How can a helical binder grip a surface built largely from loops, where acidic side chains, small polar groups and aromatic rings lie side by side? Each charge or polar group it covers gives up water and needs a partner in return. That is the problem posed by this site on a ricin B lectin domain-containing protein from Burkholderiaceae.

Target sequence, possibly one domain of the protein: MAKIYYSADNSWLIGVTDRVQGNRLVLLPTSTDNLYTEWDFQPDGGITLHSDPTLAIDCGTVSAEQYLYLNTYKKNNASASQQWQFDPQSDDAQSGYIENVSNSQLVFDLQWRNVAKGTYIWTYTANASDAEIWSPVPVPQDSFKK

Starting binder, a 75-residue minibinder with three helices: SEELVEAVERELEAIHAEVRVVRMAAKEARRAGDSERAAALDAQYAALSEESDSLLFEDYGALLDDPETRKRLLH

Co-folded model of the target and the binder:
Amino acid sequence: MAKIYYSADNSWLIGVTDRVQGNRLVLLPTSTDNLYTEWDFQPDGGITLHSDPTLAIDCGTVSAEQYLYLNTYKKNNASASQQWQFDPQSDDAQSGYIENVSNSQLVFDLQWRNVAKGTYIWTYTANASDAEIWSPVPVPQDSFKK
Amino acid sequence: SEELVEAVERELEAIHAEVRVVRMAAKEARRAGDSERAAALDAQYAALSEESDSLLFEDYGALLDDPETRKRLLH
Repeated sequence: MAKIYYSADNSWLIGVTDRVQGNRLVLLPTSTDNLYTEWDFQPDGGITLHSDPTLAIDCGTVSAEQYLYLNTYKKNNASASQQWQFDPQSDDAQSGYIENVSNSQLVFDLQWRNVAKGTYIWTYTANASDAEIWSPVPVPQDSFKK
Repeated sequence: SEELVEAVERELEAIHAEVRVVRMAAKEARRAGDSERAAALDAQYAALSEESDSLLFEDYGALLDDPETRKRLLH
């Protein structure tokens, strides 16, 4: 599982305010409860909420200017609107684009480049701005044992 | 003026179109293991990013004072 940081300012994450179908993805501070900000990058391209793996990031229609939202996870490449992959900015980069598998021109974008709590994440075409660069960082699963 | 905003939009779109081409070429170079070409394309990407920022914030930054123009240009 990973947290998805805004690469230009690592005090911000991609998350949701409620763990229900239809809830839109928003920018949230790193202090937000992990239940709302931890994601699993599935082998089939799905990005599921770690706290509820039946919910996946969905754009509805594979086109620009679509709000990203939680929808019922459609496994085994059943829907192109839920298929994503990480495209690093350079060799071995930890930051890069989160792009649609069926149309790599469409990426996660911070709407109107507005770095604030609650700003929507939507699809847009690549434009070389910071608003399209994210860092999926694995969350350590091991705890110190008593 | 509207004519100026439209001209800036066209210039930005030209830069963004080149960004999309360079980004795809860099992806292909990395898949092929061509590190030298990938590095050159990453440098082109950085230059296009700087060109876009200079256009928006240095050359035509006054246009961003209007909130609706700001959304339109930072779209």

Every structure and outcome here is a computed prediction, with no binding measured. Changes are always in the binder, and each design is compared with its parent, the best design up to that point.

What does R30S+L56F+L74K do? R30 in helix 1 lies against target S90 and D91, L56 in helix 2 grazes target R113, and L74 in the tail rests on that same arginine.

Result: Predicted affinity falls sharply, and no reliable complex emerges. The three changes cannot be judged separately.

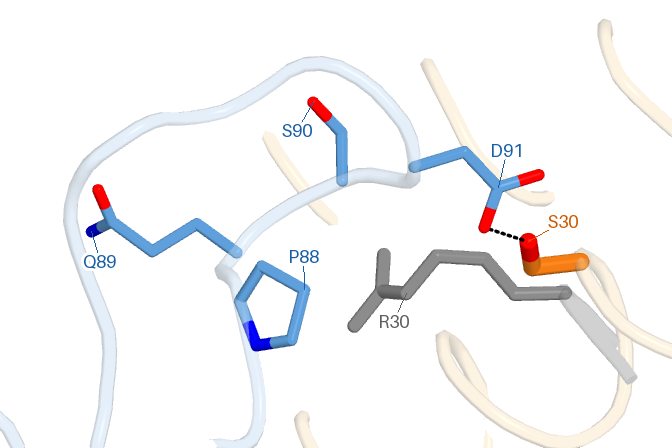
R30S beside target P88, Q89, S90 and D91, with the old side chain gray, the new one orange and the target's residues blue. Each close-up shows one of several predicted models, with close polar atoms joined by dashes; the text counts only contacts that most of the models share.

How does R20K+D42E+L56Y fare? R20 in helix 1 touches target Q105, D42 in helix 2 touches target S90, and L56 skims target R113.

Result: A steep fall in predicted affinity leaves the binding mode uncertain. Both designs so far put a ring at 56, but neither tests it alone.

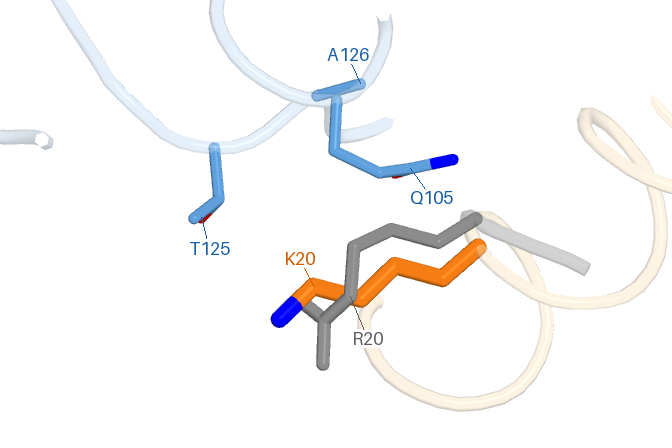
R20K near target Q105, T125 and A126.

What about K71R, where the helix 3 lysine leans on target W112?

Result: Predicted affinity holds steady, and the parent stays. Arginine leans on the same ring, suggesting that either long, positive side chain serves.

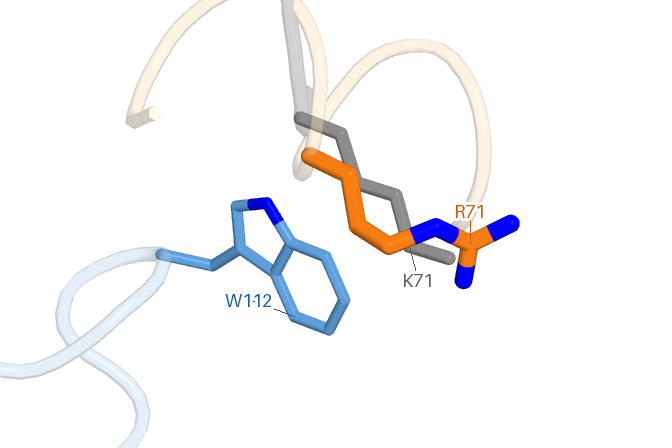
K71R next to target W112.

What follows from Y45L? This helix 2 tyrosine hydrogen-bonds to target Y97 and sits against both Y97 and A128.

Result: Predicted affinity rises, making this the parent. Leucine only brushes A128, while binder R20 gains a backbone hydrogen bond to target Q105 and binder M24 also reaches Q105. Perhaps the smaller side chain lets helix 1 settle differently.

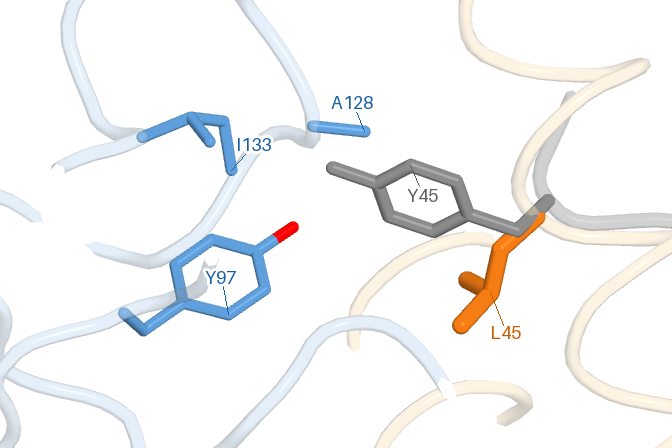
Y45L with target Y97, A128 and I133.

What is the effect of V19T, at a helix 1 valine that rests on target N127 and A128?

Result: Predicted affinity falls. Threonine keeps both contacts but replaces a methyl with a hydroxyl, which may be costly to bury and is less suited to a helix.

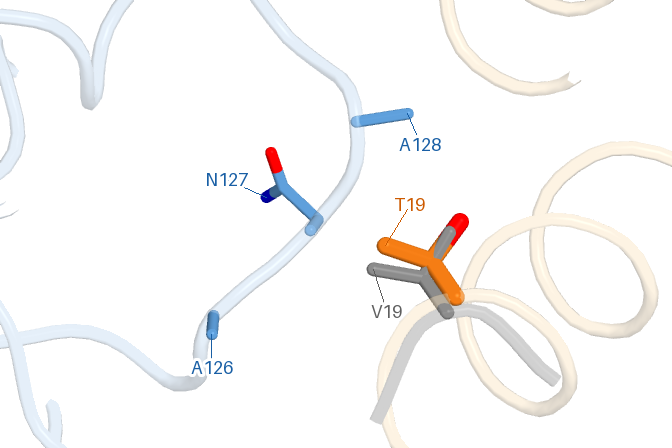
V19T facing target A126, N127 and A128.

One turn earlier, H16 lies on target N127. How does H16Y compare?

Result: This design becomes the parent, as predicted affinity rises. Tyrosine touches the same asparagine, and its broader ring may cover the amide better.

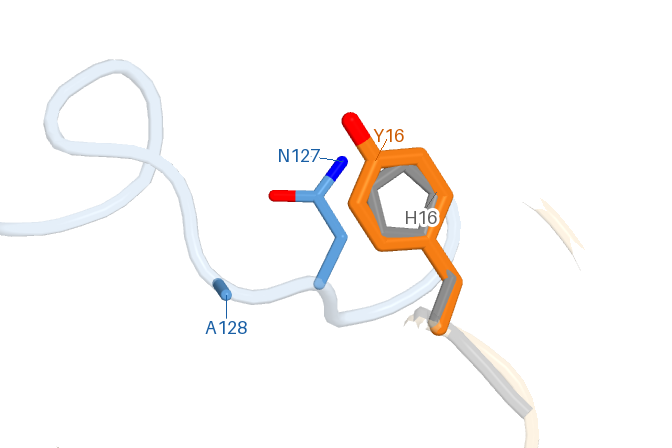
H16Y beside target N127 and A128.

What happens with R30L, where the arginine meets target S90 and D91?

Result: Predicted affinity falls a long way. Leucine keeps S90 but loses D91, and new hydrogen bonds from binder Y16 to target R113 and binder D42 to target S90 do not compensate. A positive charge near the aspartate probably matters.

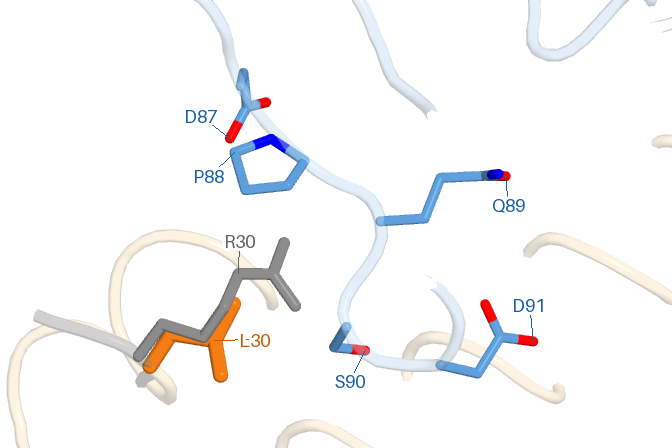
R30L alongside target D87, P88, Q89, S90 and D91.

S52 in helix 2 has no lasting target contact. What does S52Q bring?

Result: Predicted affinity is essentially level, so the change is set aside. Glutamine hydrogen-bonds to target R113 and the N127 backbone and touches S129. However, binder D53 now lies near target D130, and repulsion may cancel the benefit.

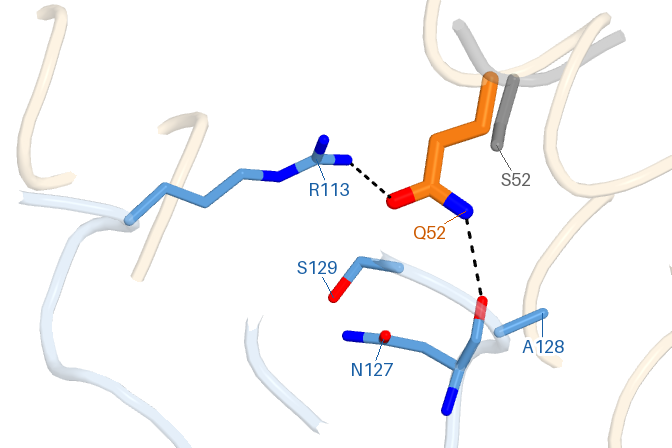
S52Q with target R113, N127, A128 and S129.

Where does V19T+L45H+K71R lead? V19 rests on target N127 and A128, L45 has no steady partner, and K71 touches target W112.

Result: The parent remains, with predicted affinity about unchanged. T19 retains only A128, H45 grazes target Y97, and R71 stays on W112. Since V19T alone was unfavorable earlier, something may offset it here, possibly the histidine.

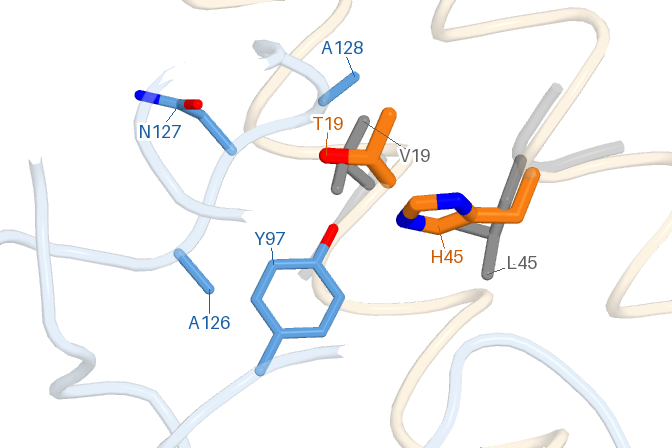
V19T and L45H near target Y97, A126, N127 and A128.

And M24E+S52Q+K71R? M24 in helix 1 lies on target Q105, S52 has no regular contact, and K71 meets target W112.

Result: Predicted affinity falls, although E24 hydrogen-bonds to target S104 and Q105, and Q52 and R71 repeat their earlier contacts. Those two were each neutral alone, so suspicion rests on the glutamate, which adds negative charge facing an acidic site.

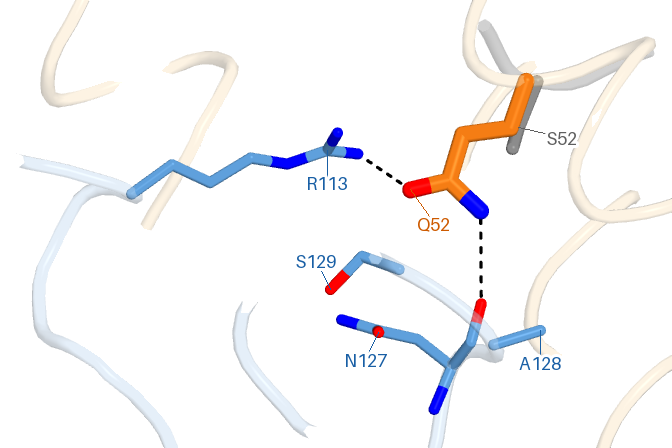
S52Q among target R113, N127, A128 and S129.

What comes of V19W+R23I+S35N? V19 touches target N127 and A128, and S35 in helix 2 skims target D91. R23 in helix 1 forms salt bridges with target D87 and E99, lies against Y97 and A126, and hydrogen-bonds to the S104 backbone.

Result: There is a large fall in predicted affinity and no dependable complex. Isoleucine cannot pair with the acids, and tryptophan may crowd the loop, but neither explanation is isolated.

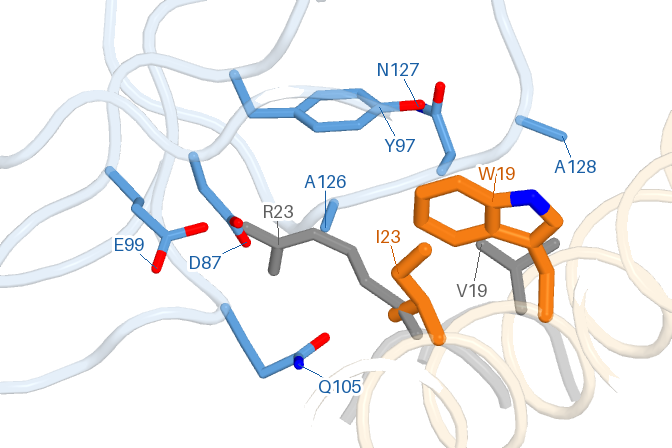
R23I and V19W with target D87, Y97, E99, Q105, A126, N127 and A128.

How about L45H+S52Q+K71R? Neither L45 nor S52 holds a steady target contact, while K71 lies on target W112.

Result: Predicted affinity rises, and all three changes carry forward. H45 hydrogen-bonds to target Y97 and fits against Y97 and A128, Q52 bonds to target R113 and the N127 backbone, and R71 keeps W112. Histidine may supply the original tyrosine's interactions with less bulk, though the gain belongs to the combination.

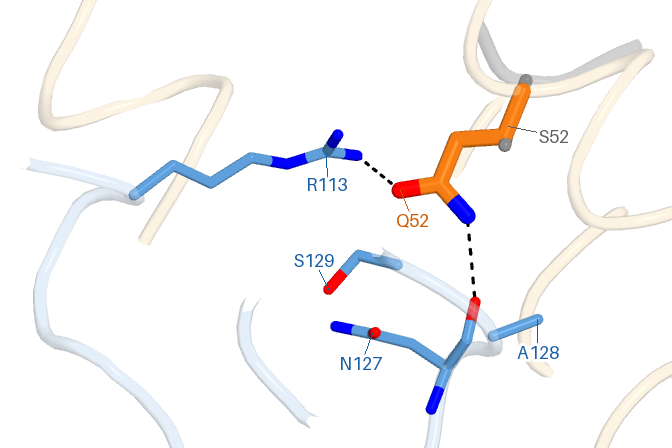
S52Q and its target neighbors R113, N127, A128 and S129.

What does V19M+Q52D+F57L do? V19 sits on target N127 and A128. Q52 bonds to target R113 and the N127 backbone and touches S129, while F57 in helix 2 lies against R113.

Result: Predicted affinity falls heavily, with no trustworthy binding mode. Aspartate is shorter than glutamine and cannot donate its hydrogen bond, but the other changes could equally be responsible.

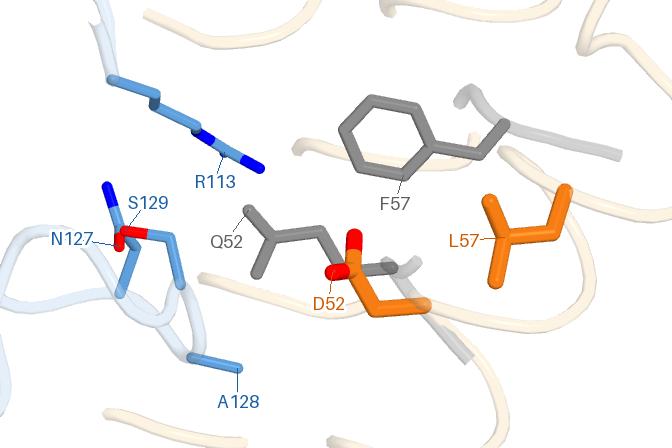
Q52D and F57L near target R113, N127, A128 and S129.

How does V19T behave in this parent, where valine still touches target N127 and A128?

Result: Once more, predicted affinity falls with both contacts preserved. The repeat supports a preference for a nonpolar side chain here.

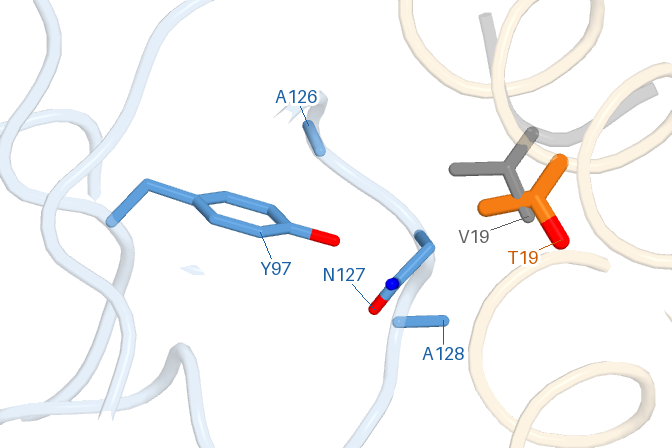
V19T with target Y97, A126, N127 and A128.

What might A17E+E36A+R37A do? A17 in helix 1 and E36 and R37 in helix 2 have no steady contact with the target.

Result: Predicted affinity rises, giving a new parent. The new residues have no steady target contact either. Binder H75 gains a backbone hydrogen bond to target S129 but loses bonds to W112 and Y124, and binder Q52 leaves S129. These shifts do not clearly explain the gain.

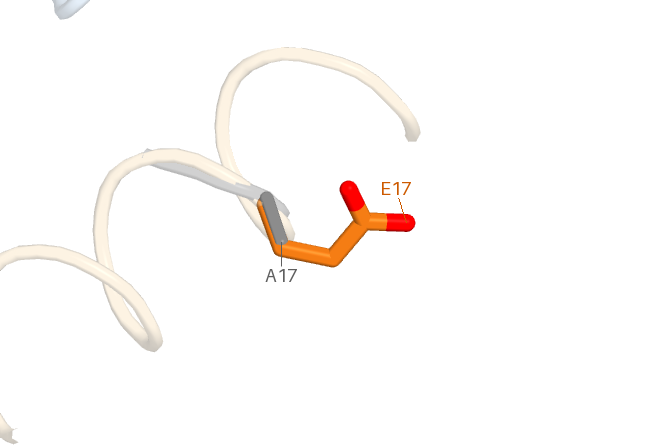
A17E, with no target residue close enough to be drawn.

What is the outcome of Y16L, where the tyrosine covers target N127?

Result: The fall in predicted affinity is large. Leucine still touches N127, but binder H75 loses its backbone bond to target S129. Histidine and tyrosine both offer a flat face, which may suit the amide better than a branched chain.

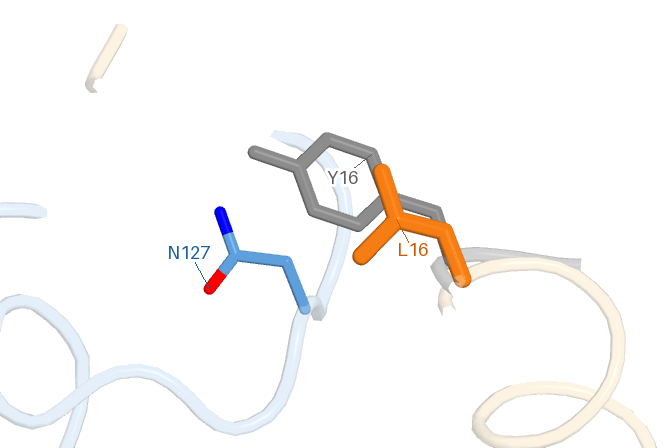
Y16L against target N127.

What about H75Q? The terminal histidine rests on target Y124 and makes backbone hydrogen bonds with target N127 and S129.

Result: Predicted affinity falls steeply. Glutamine keeps Y124, but both bonds disappear, even as binder F57 regains target R113. The ring may hold the tail in position to make them.

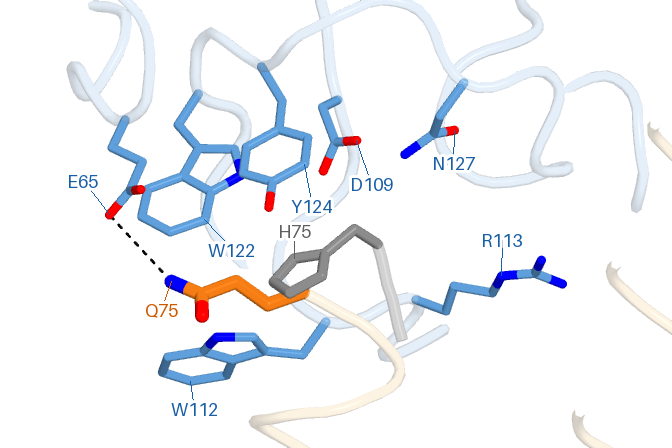
H75Q with target E65, D109, W112, R113, W122, Y124 and N127.

The best design overall is therefore the one made by A17E+E36A+R37A. Relative to the start it carries H16Y+A17E+E36A+R37A+Y45H+S52Q+K71R, with a confidently modelled interface and much higher predicted affinity.

Its sequence: SEELVEAVERELEAIYEEVRVVRMAAKEARRAGDSAAAAALDAQHAALSEEQDSLLFEDYGALLDDPETRRRLLH

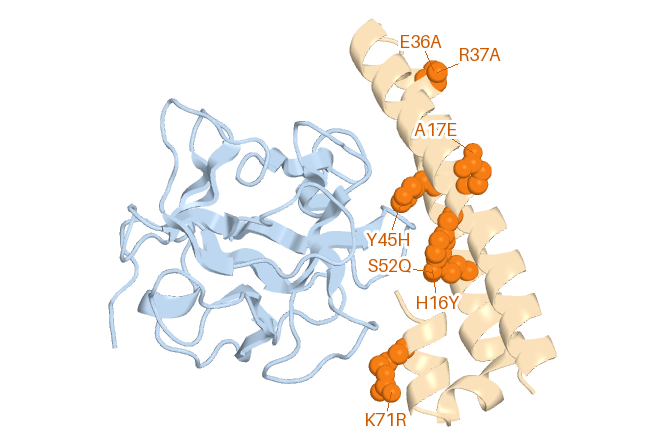
The whole final complex, with the target pale blue, the binder pale orange and side chains that differ from the start as orange spheres.

For this target, the predictions favor positive charges along helix 1: binder R23 and K27 pair with target D87 and E99, and binder R30 with target D91. Only R30 was tested alone. Against the target's N127–A128 loop they favor an aromatic ring at binder position 16, preferably tyrosine, and a small nonpolar valine at 19, with binder S49 bonding to the loop's backbone.

Near target Y97, they favor something smaller than tyrosine at 45, with histidine working well alongside Q52 and R71. Position 71 accepts lysine or arginine against target W112, and the tail does better with histidine than glutamine on target Y124.

The predictions argue against leucine at 16 or 30, threonine at 19 and, less certainly, glutamate at 24. They also caution against valuing a hydrogen bond for its own sake, since the new bonds from Q52 alone leave predicted affinity where it was.